# Minibinder mutations against a Roseobacteraceae response regulator receiver domain-containing protein

Target sequence: MSLATKIIIFEDEPLIAFDIEEAVLEAGCEVVGIARTVEEGLGLLKTVACDGAVLDANLNGNSVEPIAKELEARKLRYIIASGYSRDQLEFVHDATPLVNKPFSMPELVSVVRTHLCNEEHEGDQLA

Starting binder sequence: MKYSDEYMRSVLERMEARVEESEEEIRRAGGEERARAERRLARYLRIKREVIPELREFLEYLAQ

The two are predicted to dock like this:
Amino acid sequence: MSLATKIIIFEDEPLIAFDIEEAVLEAGCEVVGIARTVEEGLGLLKTVACDGAVLDANLNGNSVEPIAKELEARKLRYIIASGYSRDQLEFVHDATPLVNKPFSMPELVSVVRTHLCNEEHEGDQLA
Amino acid sequence: MKYSDEYMRSVLERMEARVEESEEEIRRAGGEERARAERRLARYLRIKREVIPELREFLEYLAQ
Repeated sequence: MSLATKIIIFEDEPLIAFDIEEAVLEAGCEVVGIARTVEEGLGLLKTVACDGAVLDANLNGNSVEPIAKELEARKLRYIIASGYSRDQLEFVHDATPLVNKPFSMPELVSVVRTHLCNEEHEGDQLA
Repeated sequence: MKYSDEYMRSVLERMEARVEESEEEIRRAGGEERARAERRLARYLRIKREVIPELREFLEYLAQ
């Protein structure tokens, strides 16, 4: 893989999707797709190479659990952006990062950078 | 829509700026940098197409 970590955004509200895209880009990742429905999202996961995702807990009133399960089956990292509490999201592991809506942009950028965009850097030791 | 008119106008202004920036980058860049800008432009245009009619109706309402 060449440059930036490739991220798909799952969000049905266009204005929020735009803000999430700006946060992903500021974090140093690349956005390779935006899905508004679970069906569109599963289709994107089949056709577009990605390394991780930002996942709204609800797409058009539908649970995103099928998308989360697919991401986990592929060993891909993701974060949840949600107006729901973690208790209301039964499918979400305790370790999965969650950013509550309404989110601040600095918080969203930080969570995306930390959990999705940064890879462990070796090379700290010269050979 | 759950957002204030000020927020919506800000998003549209930023989006228009990003479209223009992406178009300029496409004209100047090559290779993967250009391809990324092309994909980014396509996403902005999709969002713009869907949001602008809604905002335009609102702005026309206020102008009456």

All structures and binding outcomes described here are computational predictions, and none has been measured.

## M15F

Predicted affinity is essentially unchanged by M15F. In the binder's first helix, Met15 rests against target Phe18, and the larger phenylalanine also reaches target Leu15. The binder shifts, letting its Lys2 pair with target Glu11, Asp12 and Asp56. Meanwhile, binder Tyr7 loses target Leu15 and Asp19, and binder Arg14 leaves target Phe18. These changes may cancel out. The starting design remains the parent sequence, on which the next variant is built.

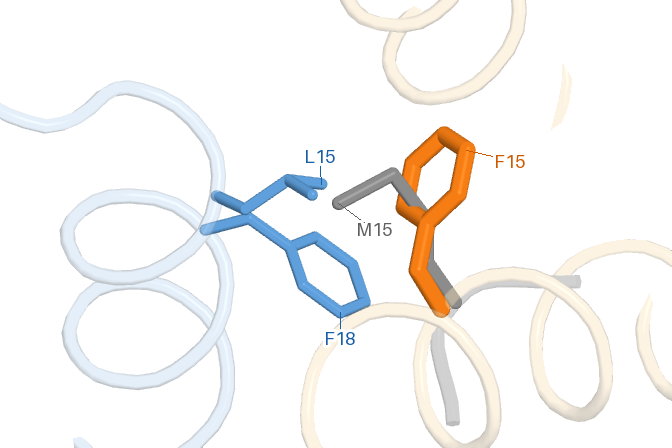
M15F with the old binder overlaid on the new pose, showing the old side chain in gray, the new one in orange and target Leu15 and Phe18 in blue. These views use one predicted model apiece and draw its polar contacts as dashes; the text follows the consensus of the predictions, so the two can differ.

## I47N and E50M

Together, I47N and E50M give a predicted gain. Both lie in the binder's second helix. Ile47 contacts target Pro14 and Phe18, whereas Asn47, in a shifted pose, hydrogen-bonds to target Glu21 and lies against Ile34. Binder position 50 trades a salt bridge with target Arg36 for packing across Pro14, Ala17, Ile34 and Arg36.

An amide plausibly suits the acidic Glu21, and flexible methionine the largely nonpolar patch nearby, but neither mutation is tested alone. Both enter the parent sequence.

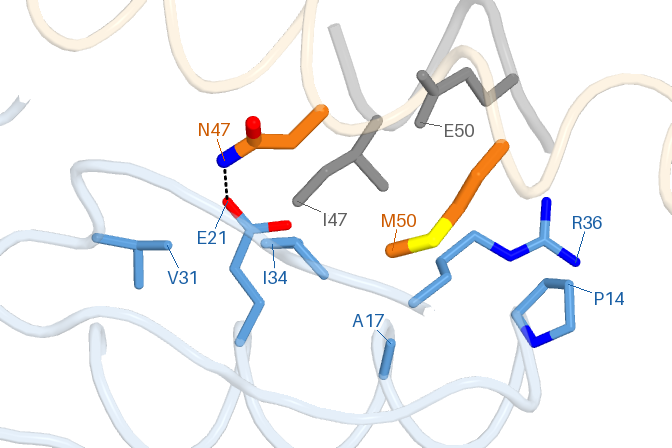
I47N and E50M near target Pro14, Glu21, Ile34 and Arg36, with the old binder overlaid on the new pose.

## K2R and E54I

Predicted affinity rises with K2R and E54I. In the binder's N-terminal loop, Lys2 has no lasting partner, while Arg2 forms a salt bridge with target Glu13. In the second helix, Glu54 and Ile54 both lie against target Pro14 and Leu15, a hydrophobic surface that probably suits isoleucine better than a carboxylate. Binder Lys48 also gains a salt bridge with target Glu22. The improvement belongs to the pair, and both mutations are carried forward.

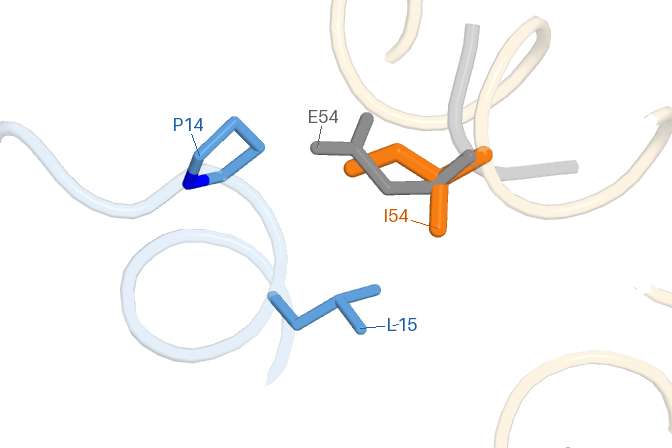
E54I beside target Pro14 and Leu15.

## Y7S and R18H

The variant carrying Y7S and R18H ranks worse than the parent sequence. Tyr7, in the binder's first helix, covers target Leu15 and Asp19, hydrogen-bonding to Asp19 and the Leu15 backbone. Serine only grazes Leu15. Farther along, binder Arg18 pairs with target Glu22 and leans on Leu25, both of which histidine scarcely reaches. Either shortened side chain could account for the predicted loss, and neither is kept.

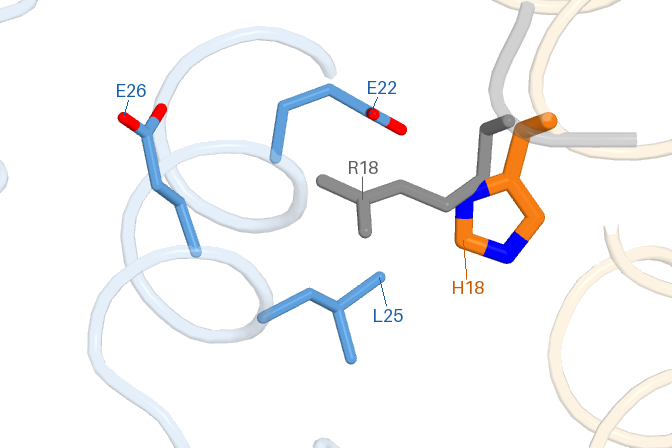
R18H with target Glu22, Leu25 and Glu26.

## E33L

E33L produces a large predicted loss. Neither glutamate nor leucine at this site in the binder's second helix makes sustained contact with the target, so the contacts do not explain the result. An effect on the binder's own fold is one possibility. The parent sequence keeps Glu33.

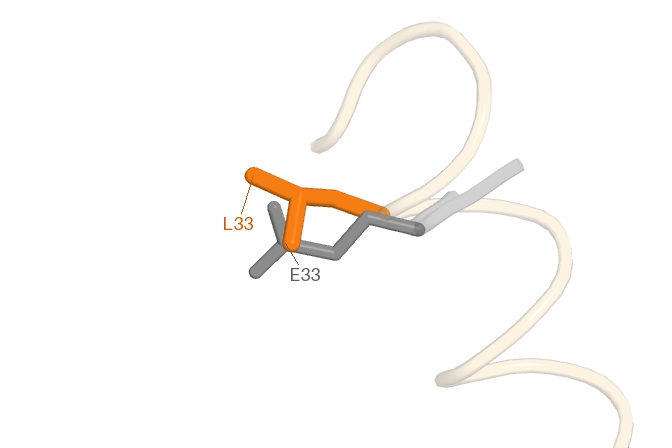
E33L with the old binder overlaid on the new pose and no target residue close enough to draw.

## R14K

With R14K, predicted affinity holds about level. Arg14, in the binder's first helix, lies against target Phe18 and forms a salt bridge with Asp19. Lysine preserves the packing and the positive charge but loses the bridge, while binder Asn47 gains a hydrogen bond to the backbone of target Val31. The bridge therefore appears dispensable in this setting. Arg14 stays in the parent sequence.

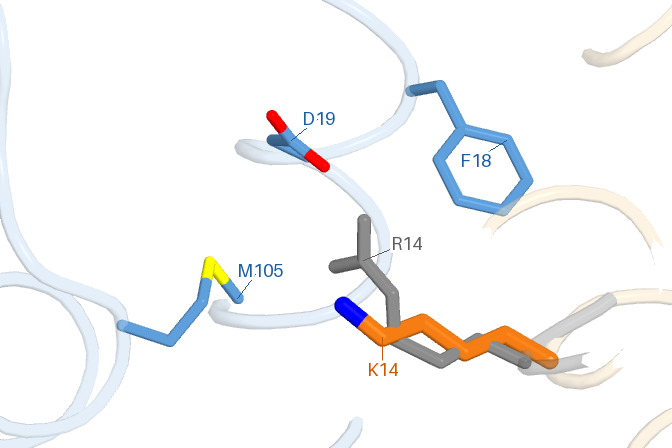
R14K with target Phe18, Asp19 and Met105.

## R18M

Predicted affinity falls with R18M. Binder Arg18 offers a positive charge to target Glu22 and packing to Leu25, whereas the neutral, shorter methionine only brushes them. This single mutation shows that the position matters on its own, probably through reach, charge or both. It is not carried forward.

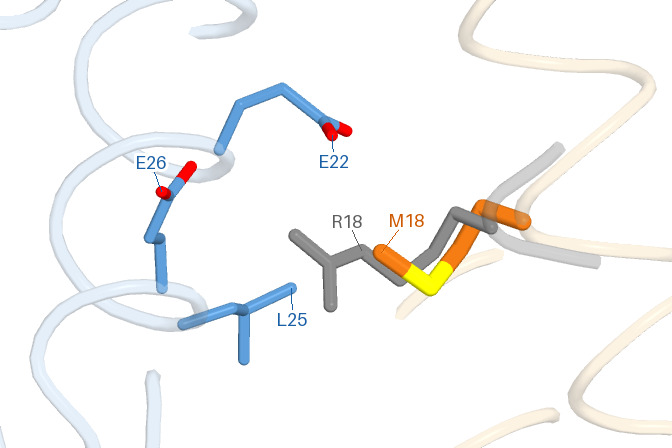
R18M with target Glu22, Leu25 and Glu26.

## R2Y

R2Y ranks about the same as the parent sequence. The binder loop loses its salt bridge to target Glu13, and tyrosine finds no stable contact in its place. That bridge seems to add little, which suggests, without directly testing it, that E54I matters more in the earlier K2R and E54I pair. The binder keeps Arg2.

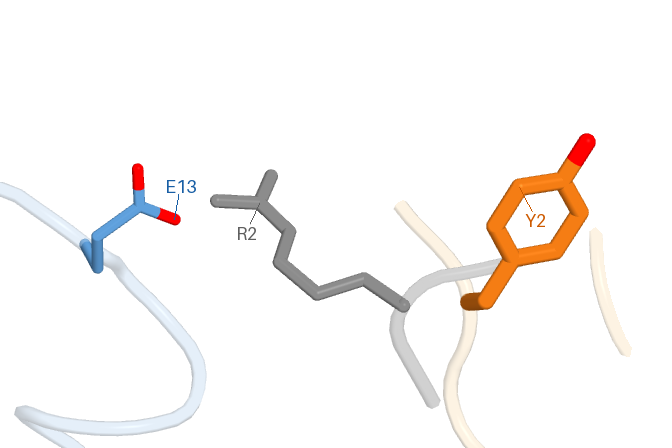
R2Y with target Glu13.

## Y3G and R14Y

Combining Y3G and R14Y makes predicted affinity fall sharply. In the parent sequence, loop residue Tyr3 rests on target Leu15, and binder Arg14 engages target Phe18 and Asp19. The variant cannot be placed reliably on the target, so its contacts are unknown. Glycine removes an aromatic ring and may loosen the loop, while tyrosine at position 14, unlike lysine, removes positive charge beside an acidic surface. Either could be responsible, and both are discarded.

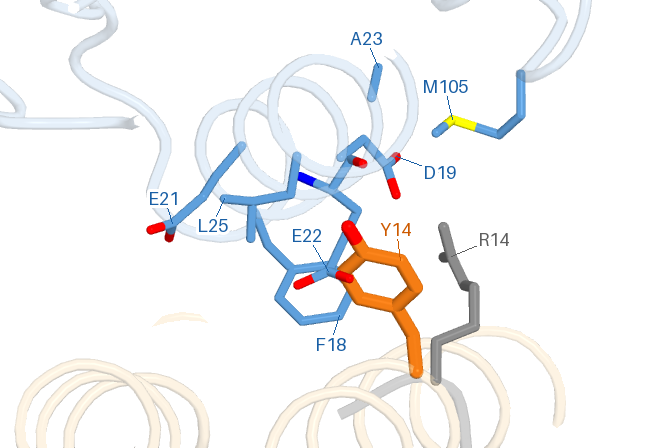
R14Y overlaid on the parent pose, near target Phe18, Asp19 and Glu22.

## M15N and R18K

M15N with R18K ranks far worse. The parent's first helix uses Met15 to cover target Phe18 and Arg18 to reach target Glu22 and Leu25, but the variant yields no dependable bound arrangement. Polar asparagine is probably a poor partner for the aromatic ring, and lysine may not reproduce arginine's reach despite sharing its charge. Their effects cannot be separated, and the parent sequence stands.

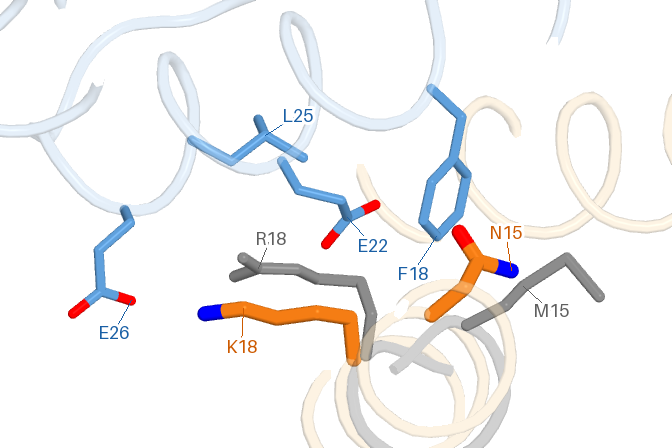
M15N and R18K overlaid on the parent pose, with target Phe18, Glu22, Leu25 and Glu26.

## Y7R and R18L

Y7R and R18L bring a large predicted loss. They replace binder Tyr7, which contacts target Leu15 and Asp19, and binder Arg18, which contacts target Glu22 and Leu25. The resulting complex is too uncertain to read. Arginine could in principle pair with Asp19 but lacks tyrosine's ring, and leucine cannot form a salt bridge. Neither mutation is retained.

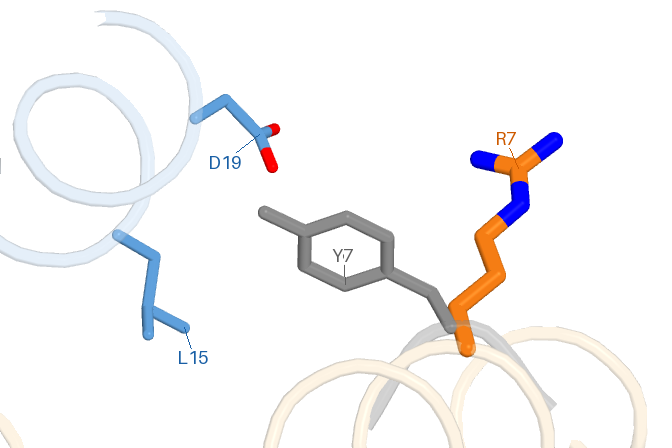
Y7R overlaid on the parent pose, with target Leu15 and Asp19.

## E33V and R36T

With E33V and R36T, predicted affinity falls steeply. In the binder's second helix, Glu33 has no regular target partner and Arg36 only skims target Met1, yet the variant has no well-defined binding position. The contacts offer no explanation. Both new residues are beta-branched and may weaken the helix, although the E33L result suggests that losing Glu33 could be enough. The parent sequence is unchanged.

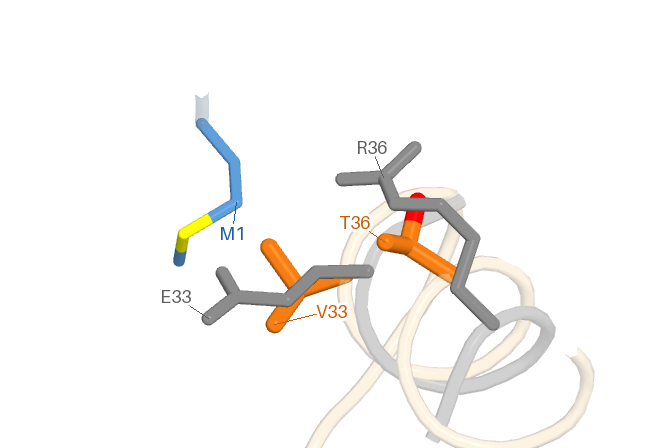
E33V and R36T overlaid on the parent pose, with target Met1.

## N47D

The N47D variant ranks far worse. Binder Asn47 hydrogen-bonds to target Glu21 and sits against Glu21 and Ile34, but with aspartate the binder's placement becomes unreliable. Aspartate is nearly the same size, yet it replaces a hydrogen-bond donor with a negative charge. Repulsion from Glu21 is a likely cause, and Asn47 is retained.

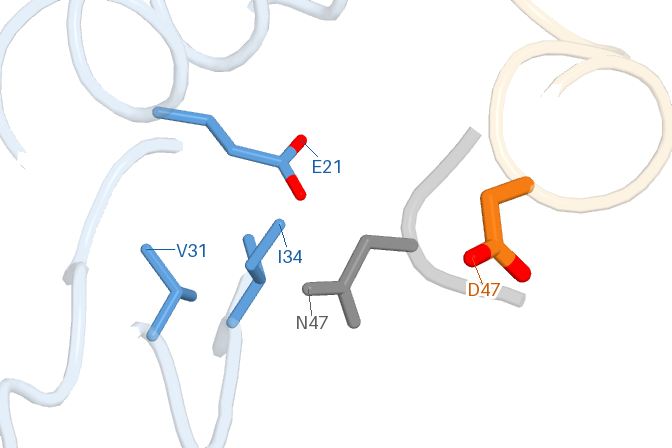
N47D with target Glu21, Val31 and Ile34.

## V11Y

V11Y leads to a large predicted loss. Val11, in the binder's first helix, fits against target Phe18, and no trustworthy complex emerges with tyrosine there. The much larger ring may crowd a closely packed part of the interface. The binder keeps Val11.

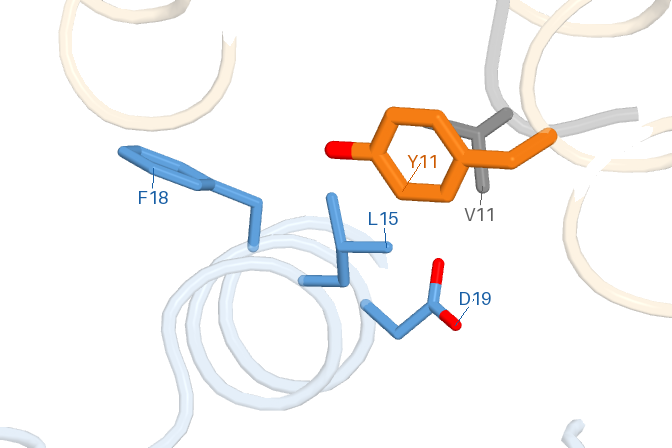
V11Y with target Leu15, Phe18 and Asp19.

## K48N

K48N leads to a predicted gain. Lys48, in the binder's second helix, touches target Phe18 and forms salt bridges with Glu21 and Glu22, whereas asparagine simply hydrogen-bonds to Glu21. Neighboring binder Asn47 gains a hydrogen bond to the backbone of target Val31 and stops packing against Glu21, and binder Tyr44 loses contact with target Glu22.

The shorter side chain may let the helix settle more favorably. The Val31 bond is an incomplete explanation, since it also appears in variants that do not improve. K48N joins the parent sequence.

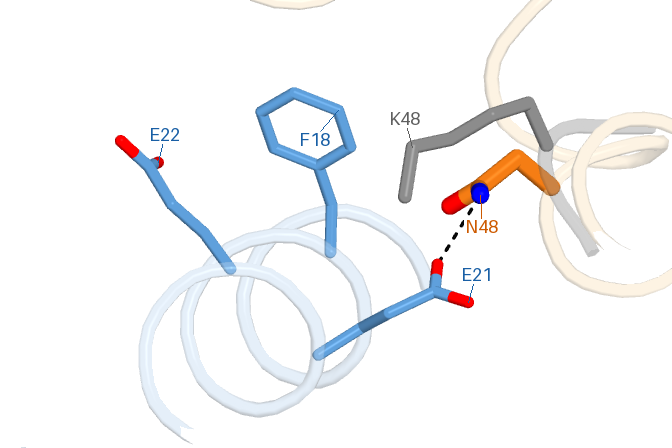
K48N with target Phe18, Glu21 and Glu22.

## N47Q and M50V

Predicted affinity falls when N47Q and M50V are combined. Binder Gln47 keeps the hydrogen bond to the target Val31 backbone and the contact with Ile34, but loses the bond to Glu21. Binder Val50 still touches target Pro14 but, unlike methionine, does not reach Arg36. Binder Tyr44 also leaves target Leu25. A longer amide, a shorter hydrophobic side chain or both may fit less well, and neither is adopted.

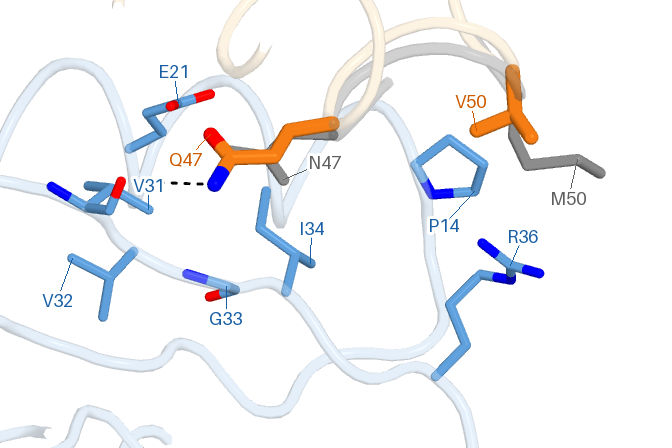
N47Q and M50V with target Pro14, Glu21, Val31, Ile34 and Arg36.

## K2R, I47N, K48N, E50M and E54I

The best design overall carries K2R, I47N, K48N, E50M and E54I. It ranks far better than the starting binder, and its interface is predicted with confidence.

Final binder sequence: MRYSDEYMRSVLERMEARVEESEEEIRRAGGEERARAERRLARYLRNNRMVIPILREFLEYLAQ

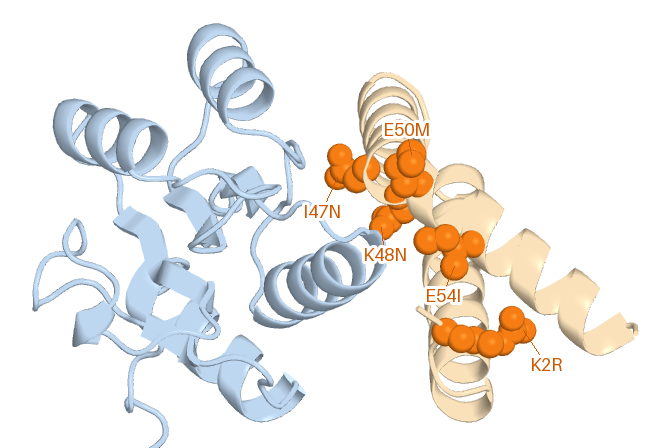
The whole final complex, with the target in pale blue, the binder in pale orange and side chains that differ from the start as orange spheres.

The predictions favor a binder that covers target Pro14, Leu15 and Phe18 with nonpolar surface and offers hydrogen-bond donors to the surrounding acids. Binder Tyr3, Tyr7 and Met8 cover target Leu15, with the tyrosines bonding to target Glu13 and Asp19, respectively. Binder Val11, Arg14 and Met15 meet target Phe18. Position 11 appears to need a compact side chain, while 14 tolerates lysine and 15, in the starting design, phenylalanine. Arginine is preferred at binder position 18, although its final contact is with target Leu25, without the Glu22 salt bridge.

On the binder's second helix, the favored combination places short, neutral amides at 47 and 48 beside target Glu21, a long hydrophobic residue at 50, and nonpolar residues at 51 and 54 over target Pro14 and Leu15. Binder Arg43 pairs with target Glu30, and binder Tyr44 lies across target Glu21 and Leu25.

The predictions argue against negative charge at binder position 47, bulk at 11, and hydrophobic replacements for Arg18 or Glu33. Replacing binder Tyr3 or Tyr7, or making position 15 polar, also looks risky, although that evidence comes only from paired mutations.